# Fitting a helical minibinder to a BrnT family toxin

A tryptophan on a β-strand is the landmark of this site, which otherwise offers helices rich in glutamate and aspartate, with hydrophobic side chains among the charges. The target is a BrnT family toxin from the Microgenomates group, and the binder is an 89-residue miniprotein. All the structures and shifts in binding described here come from computation, with nothing measured at the bench.

Target sequence: MTVIKSLVWDDWNIDHIARHNVNPEEVEWVCSTRNVFAKGKQGTYKVIGQTQSGRYLTVIVAPRGRGWFYPVTARDSDKKEKRNVKNKIRT

Starting binder: QTEEEKQELEDIFESLFKIVNTIALIMLRIVSKIYKAIKAKLEKKPNKKNKKALKKVKKIVKKMFRPILNIKTKIIKRLDQILEKLASQ

The predicted pose of the binder on its target:
Amino acid sequence: MTVIKSLVWDDWNIDHIARHNVNPEEVEWVCSTRNVFAKGKQGTYKVIGQTQSGRYLTVIVAPRGRGWFYPVTARDSDKKEKRNVKNKIRT
Amino acid sequence: QTEEEKQELEDIFESLFKIVNTIALIMLRIVSKIYKAIKAKLEKKPNKKNKKALKKVKKIVKKMFRPILNIKTKIIKRLDQILEKLASQ
Repeated sequence: MTVIKSLVWDDWNIDHIARHNVNPEEVEWVCSTRNVFAKGKQGTYKVIGQTQSGRYLTVIVAPRGRGWFYPVTARDSDKKEKRNVKNKIRT
Repeated sequence: QTEEEKQELEDIFESLFKIVNTIALIMLRIVSKIYKAIKAKLEKKPNKKNKKALKKVKKIVKKMFRPILNIKTKIIKRLDQILEKLASQ
């Protein structure tokens, strides 16, 4: 929440994440709750966290300025990403 | 006056952003739960009829997500514009 003010959605990115069986609710949840926010390739960022159901997701976002981010894609997190979020998000 | 008032303003708007995002998430969650329940039932018996029905349900659900996301975005954008104007005074 503190880094991401809002997400920008269009038909393309909604359809694109659906290819990985990810819906916008899952992305919004991950991006608005405790997550790992890390630098990605070519000016993108990785947002790694768990959905409300416990699914580990990695969301790739591109900045759009003033705290707005565009989800380019989203997929299930790999083992390294899961470990990273478990280590950083423990209370 | 000015710095303390600016911080109070930013705090109020941060709370408003959180409220709007929370309301949108609740709405998205209801749609997502209904979809997942229907999907689970249809995938239990993955015949030709049920695969076709699932495709139709996916289309309907995307049409339901889009207006919720649009309304949230418009509200956040408007609040951000108002904050910018007030903070620049």

The binder lays two helices across the site. Helix 1 meets the target's Lys5 and the stretch from Asn23 to Trp29, while helix 2 runs from the target's Ile14 and Asp15, past Trp9, to that strand tryptophan, Trp68. Each trial is made on, and compared with, the best design so far, called the parent sequence.

## Trial 1: Lys36Arg and Leu69His

In predicted binding, the Lys36Arg/Leu69His variant is severely impaired. In the parent, binder Lys36 forms a salt bridge with target Glu26, and binder Leu69 sits among the target's Trp9, Pro24 and Glu28. The variant cannot be placed reliably on the target, so there are no new contacts to read. A polar imidazole in leucine's largely hydrophobic seat is the likelier culprit, although the pair leaves that unproven.

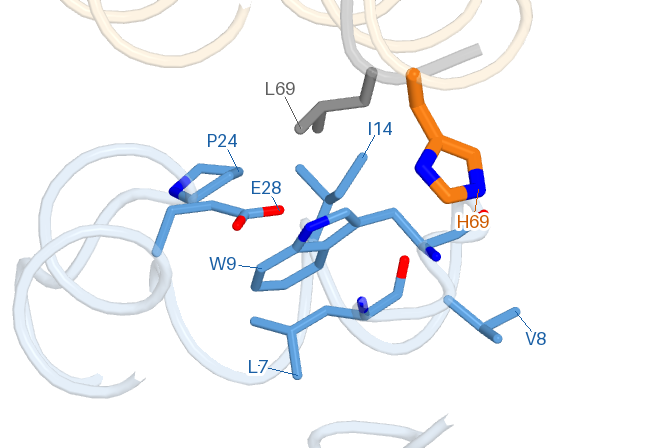
Leu69His near target Trp9, Pro24 and Glu28, with the old side chain in gray, the new one in orange and target residues in blue. Throughout, dashed lines are the polar contacts of just the one model drawn; the text follows the consensus of the predictions, so the two can differ.

## Trial 2: Lys77Gln and Asp80Ser

If tested, Lys77Gln with Asp80Ser is expected to come out behind the parent sequence. Both lie late in helix 2. Glutamine at 77 rests on target Trp68 as lysine does, but serine at 80 only grazes that ring and gives up the aspartate's salt bridges to target Lys5 and Arg66. The missing negative charge is a plausible cause, though binder Phe17 also slips off target Lys5.

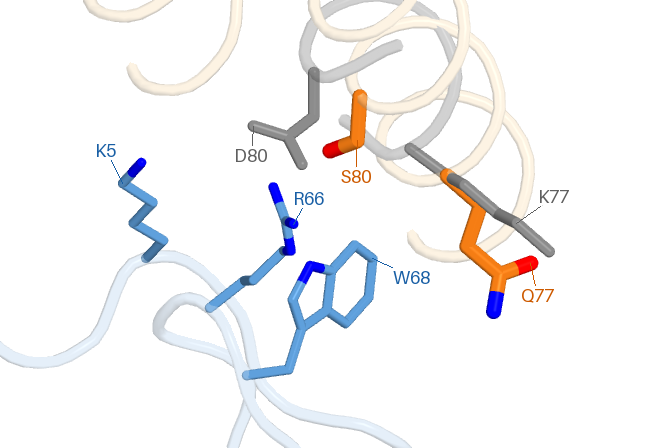
Asp80Ser and Lys77Gln beside target Lys5, Arg66 and Trp68.

## Trial 3: Phe17Trp and Phe65Tyr

After Phe17Trp and Phe65Tyr, the binder is predicted to bind much as before. Each new ring keeps the old partners: target Lys5 for position 17 in helix 1, and target Asn23 and Pro24 for position 65 in helix 2. Elsewhere, binder Glu14 gains a hydrogen bond to target Thr2, while binder Asp80 loses its salt bridge to target Arg66. Neither change is kept.

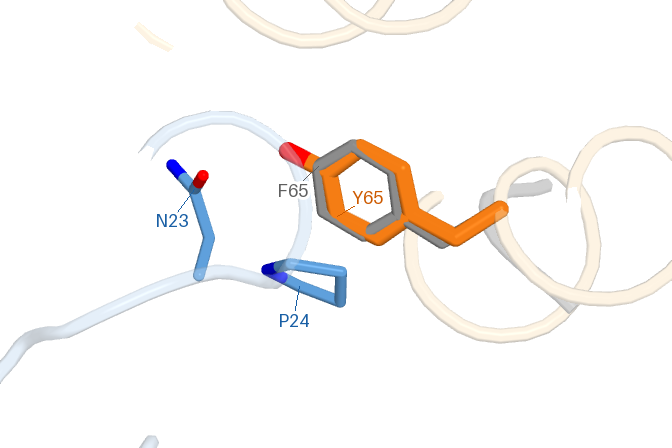
Phe65Tyr with target Asn23 and Pro24.

## Trial 4: Arg29Leu and Arg66Asn

Following Arg29Leu and Arg66Asn in the binder, modelled binding is reduced. Arg29, in helix 1, forms a salt bridge with target Glu25 and a hydrogen bond with target Gln52. Leucine lies against the target's Glu25 and Trp29 but can supply neither polar interaction. In helix 2, Asn66 trades the arginine's hydrogen bond to the backbone of target Trp9 for one to target Asp11. Losing the polar group at 29 may be the cost, but the two changes cannot be separated.

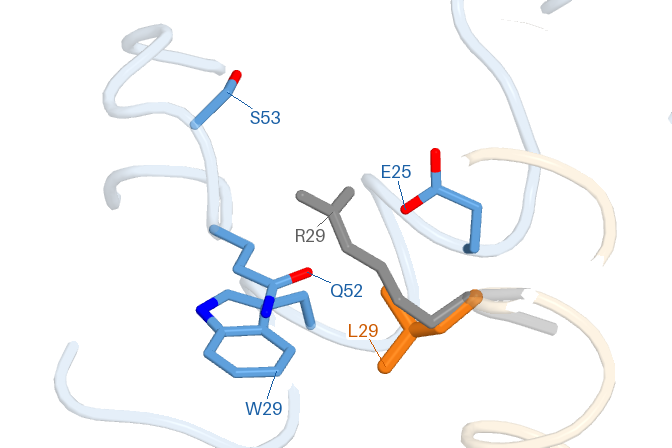
Arg29Leu among target Glu25, Trp29, Gln52 and Ser53.

## Trial 5: Arg66Tyr

The Arg66Tyr variant's computed affinity is lower than that of the parent sequence. Tyrosine lies against the target's Asp10 and Ile14, without arginine's hydrogen bond to the Trp9 backbone. Over on helix 1, binder Lys36 loses its salt bridge to target Glu26, which suggests that accommodating the rigid ring shifts the way the binder sits.

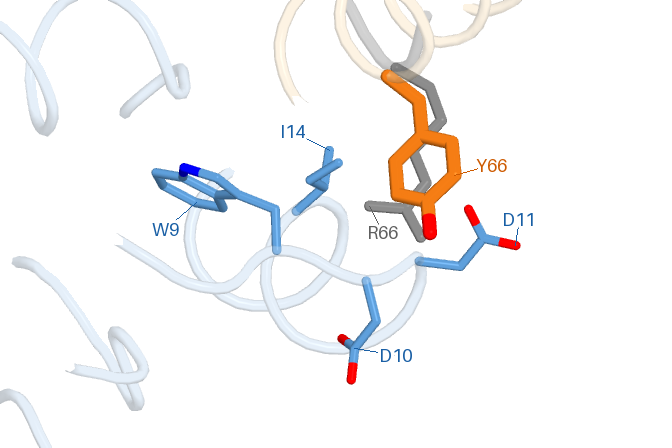
Arg66Tyr beside target Trp9, Asp10, Asp11 and Ile14.

## Trial 6: Ile76Leu and Glu84Lys

Carrying Ile76Leu and Glu84Lys, the binder forms a predicted interaction that roughly matches the parent's. Leucine at 76 loses touch with target Ser6 but stays on target Trp68. Lysine at 84, near the end of helix 2, replaces a salt bridge to target Arg66 with a close approach of like charges. That this is tolerated suggests the peripheral ion pair contributes little. The parent sequence stays.

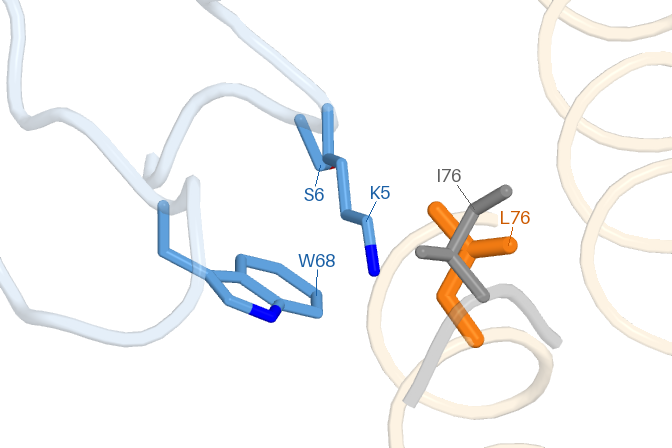
Ile76Leu with target Lys5, Ser6 and Trp68.

## Trial 7: Phe65Tyr

Binding-wise, Phe65Tyr on its own is predicted to be impaired. The ring still covers target Asn23 and Pro24, but binder Ser32 loses its hydrogen bond to that asparagine. The links from binder Lys36 to target Glu26 and from binder Arg66 to the target's Trp9 backbone go too. The added hydroxyl may unsettle the surrounding polar contacts, a cost that Phe17Trp perhaps offsets in trial 3.

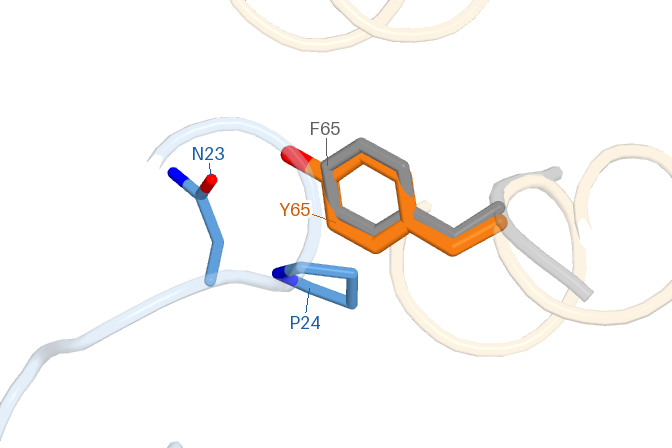
Phe65Tyr next to target Asn23 and Pro24.

## Trial 8: Ile76Arg

Put to the test, Ile76Arg is expected to fall far behind the parent sequence. Isoleucine nestles against target Ser6 and Trp68, whereas arginine finds no lasting partner, and contacts as distant as binder Lys36 with target Glu26 disappear. Since leucine is tolerated here, the position seems to need an aliphatic side chain against the indole. A positive charge near target Lys5 may add to the trouble.

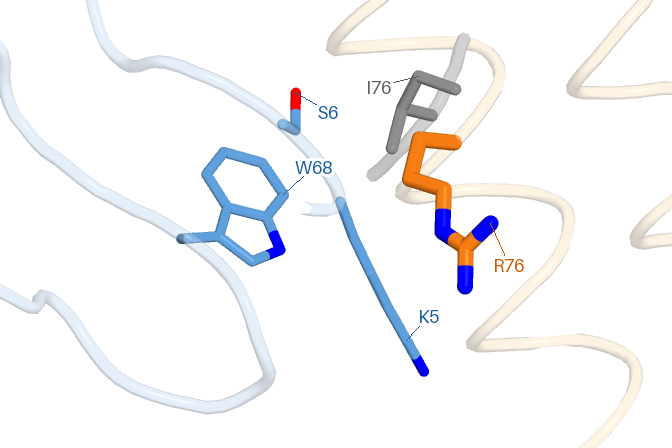
Ile76Arg near target Lys5, Ser6 and Trp68.

## Trial 9: Arg66Met

After Arg66Met, the binder is predicted to bind more tightly, and this becomes the parent sequence. Methionine gives up the hydrogen bond to the target's Trp9 backbone and lies against Asp10 and Ile14. One turn away, binder Lys62 gains a salt bridge to target Asp11, although binder Arg29 loses its own to target Glu25. Tyrosine reaches the same partners and fares worse, so touching target Ile14 is not enough. Methionine's slim, flexible chain may simply fit with less disturbance.

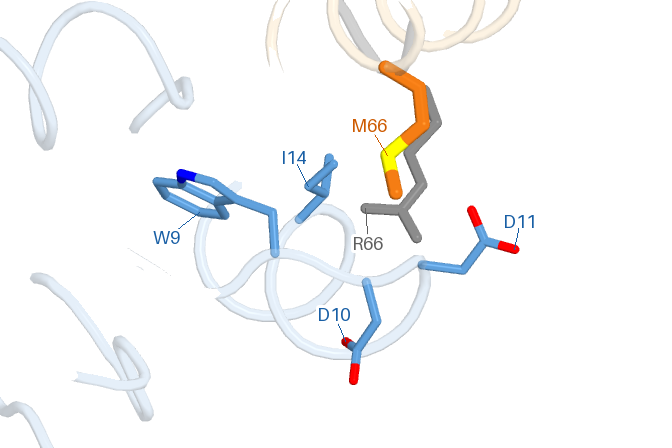
Arg66Met with target Trp9, Asp10, Asp11 and Ile14.

## Trial 10: Lys77Arg

Following Lys77Arg, computed binding is essentially unaltered. Arginine leans on target Trp68 as lysine does, and no other contact changes. Either long, basic side chain appears to serve, and the lysine stays.

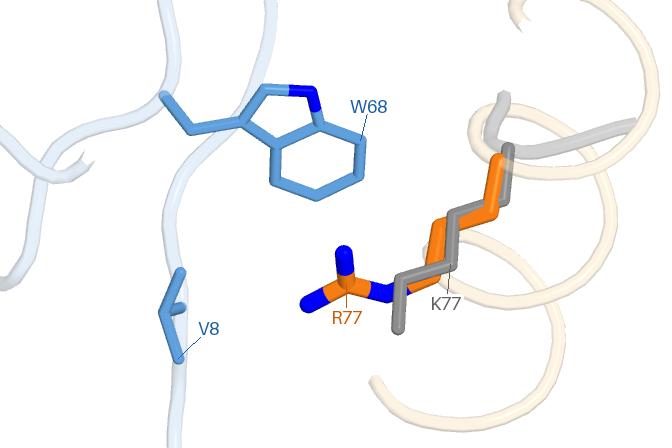
Lys77Arg beside target Val8 and Trp68.

## Trial 11: Tyr35Lys and Lys39Gly

With Tyr35Lys and Lys39Gly, predicted affinity is lower than the parent's. These residues sit late in helix 1, where Tyr35 only brushes target Asn23 and Lys39 only brushes target Asn21. Neither replacement holds a contact. Binder Lys36 loses its salt bridge to target Glu26, as does binder Lys62 to target Asp11. The effect may be indirect, since glycine tends to loosen a helix and the tyrosine could support the binder's own fold.

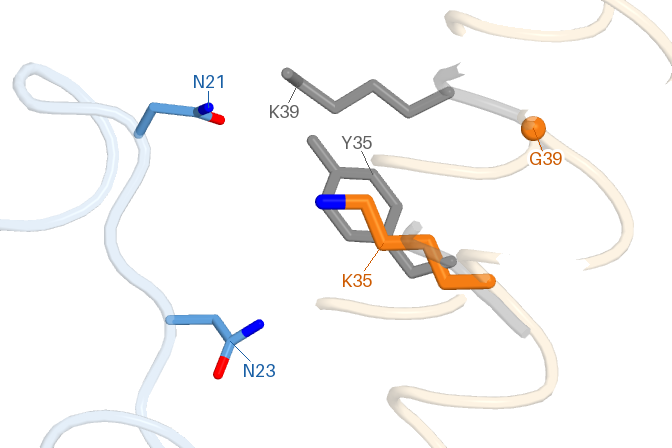
Tyr35Lys and Lys39Gly near target Asn21 and Asn23.

## Trial 12: Arg29His and Asp80Glu

Carrying Arg29His and Asp80Glu, the binder forms a stronger modelled interaction than the parent sequence, and both changes are carried forward. In this parent, Arg29 merely rests against the target's Glu25, Trp29 and Gln52. Histidine leaves the tryptophan, keeps the others and adds a hydrogen bond to Glu25.

At binder position 80, glutamate retains the salt bridge to target Lys5 and, with its extra methylene, reaches target Trp68 to lie against it and form a hydrogen bond. Each change makes chemical sense, and either or both could account for the gain.

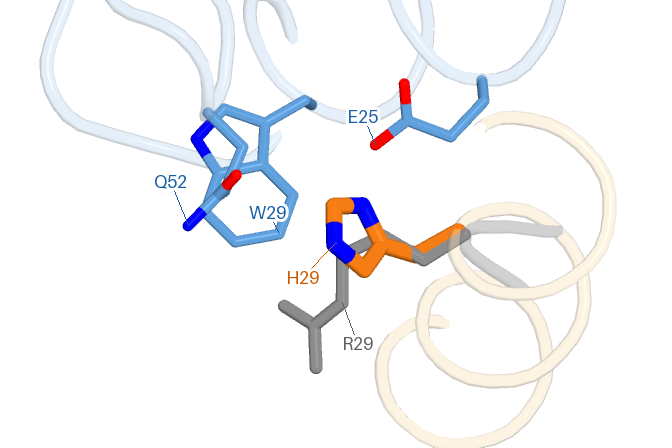
Arg29His among target Glu25, Trp29 and Gln52.

## Trial 13: Ile26Pro

In computed binding, the Ile26Pro variant is about unchanged. Neither residue at this helix 1 position has a persistent target contact, though binder His29 gains a hydrogen bond to target Gln52 and binder Ile76 touches target Lys5. Proline usually strains the middle of a helix, so the result is no assurance about folding. The change is not kept.

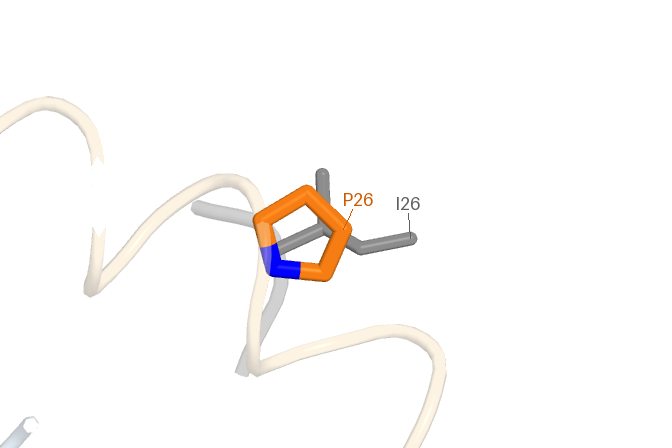
Ile26Pro, with no target residue close enough to be drawn.

## Trial 14: Val20Ala

If tested, Val20Ala is expected to come out level with the parent sequence. Neither valine nor alanine at this point in helix 1 engages the target, and the other contacts hold. Trimming the side chain seems to matter little to the interface, and the valine stays.

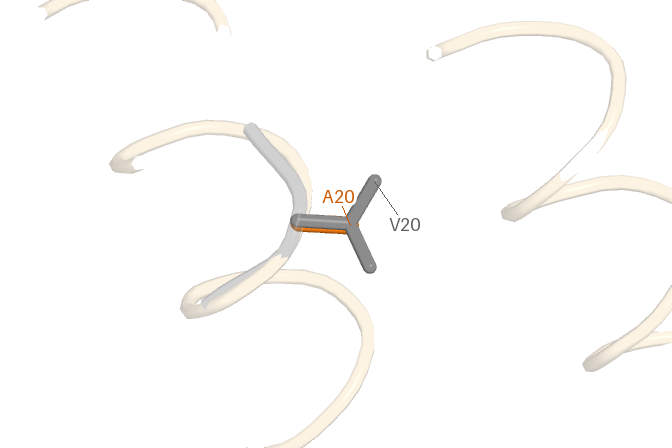
Val20Ala, with no target residue near enough to show.

## Trial 15: Leu25Ala and Lys77Arg

After Leu25Ala and Lys77Arg, the binder is predicted to bind far more loosely. Binder Leu25, in the middle of helix 1, rests on target Glu28 and Trp29. Alanine still touches them, but has much less surface to offer. Binder Ser32 comes off target Glu25, binder Lys36 loses its salt bridge to target Glu26, and binder Lys62 leaves target Ile14. The new Arg77 stays on target Trp68 and is neutral alone in trial 10, on an earlier parent, so the loss of leucine is the probable cause.

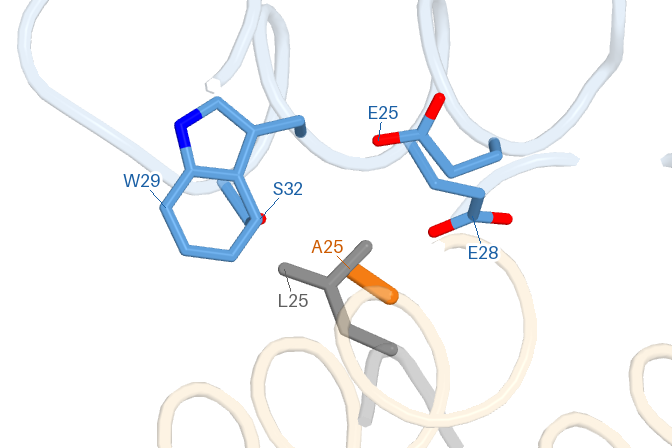
Leu25Ala facing target Glu25, Glu28, Trp29 and Ser32.

## Trial 16: Met66Arg and Lys77Arg

Following Met66Arg and Lys77Arg, predicted binding is about the same. The restored arginine at 66 contacts target Asp10 in place of Ile14, and Arg77 has no stable hold on target Trp68. Trial 9 would lead one to expect a loss. A new hydrogen bond from binder Glu14 to the backbone of target Thr2 might compensate, but the contacts do not settle it, and methionine's advantage may depend on the surrounding sequence. The parent is retained.

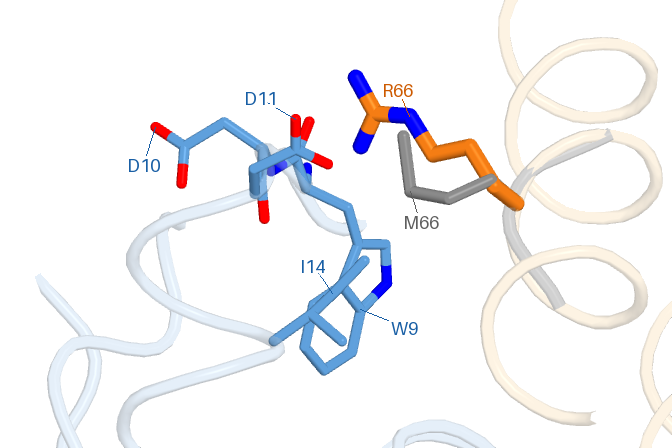
Met66Arg beside target Trp9, Asp10, Asp11 and Ile14.

## Trial 17: Met64Glu and Phe65Tyr

The modelled affinity of the Met64Glu/Phe65Tyr variant is much the same as the parent's. Binder position 64 stays clear of the target with either residue. Tyr65 keeps the ring against target Asn23 and Pro24 and now forms a hydrogen bond to the asparagine, while the binder's His29 and Ser32 lose contact with target Glu25. Gain and loss may cancel, and neither change is kept.

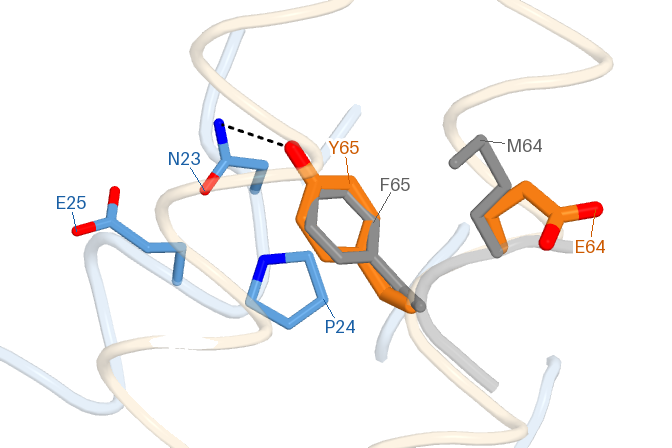
Met64Glu and Phe65Tyr with target Asn23, Pro24 and Glu25.

## Trial 18: Leu25Phe

Carrying Leu25Phe, the binder forms a predicted interaction far weaker than that of the parent sequence. Phenylalanine keeps target Trp29 but exchanges target Glu28 for Glu25. Binder Leu28 also comes off target Glu28, and binder Lys36 loses its salt bridge to target Glu26. Taken with the alanine variant, this suggests a seat sized for leucine, which a methyl group underfills and an aromatic ring overcrowds.

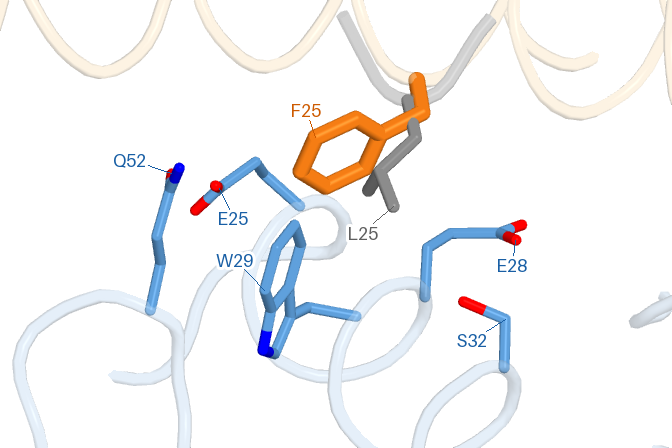
Leu25Phe among target Glu25, Glu28, Trp29, Ser32 and Gln52.

## The best design and what this target wants

The best design is the one from trial 12, carrying Arg29His, Arg66Met and Asp80Glu. It is predicted to bind far better than the starting design, and its interface is modelled with confidence.

Final binder: QTEEEKQELEDIFESLFKIVNTIALIMLHIVSKIYKAIKAKLEKKPNKKNKKALKKVKKIVKKMFMPILNIKTKIIKRLEQILEKLASQ

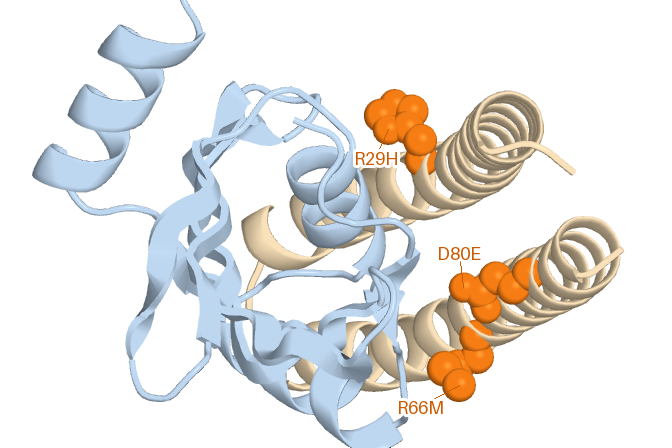
The whole final complex, with the target in pale blue, the binder in pale orange and the side chains from Arg29His, Arg66Met and Asp80Glu as orange spheres.

The predictions favor medium-sized aliphatic side chains at the heart of the interface: binder Leu25 on target Glu28 and Trp29, isoleucine or leucine at 76 on target Trp68, and probably binder Leu69 on target Trp9 and Pro24. Beside these, phenylalanine is the safer ring at binder position 65. At 66, methionine does better than tyrosine, while its edge over arginine varies with context.

Around that core, the predictions favor matched polar partners. Binder His29 forms a hydrogen bond with target Glu25 and binder Glu80 reaches target Lys5 and Trp68, though their benefit is seen only as a pair. The binder's Lys36, Lys62 and Lys72 answer the target's acidic helices. The salt bridge from Lys36 to target Glu26 vanishes in most of the poorer variants, so it may be a useful sign of a well-seated binder.

The models tolerate the changes tried at binder positions 20, 26, 64 and 84, and arginine at 77, with no evident gain. They argue against shrinking or enlarging Leu25 and against arginine at 76. More tentatively, because the changes come in pairs, they also disfavor a polar residue at 69, a purely hydrophobic one at 29, removing the acid at 80 and disturbing the late turns of helix 1.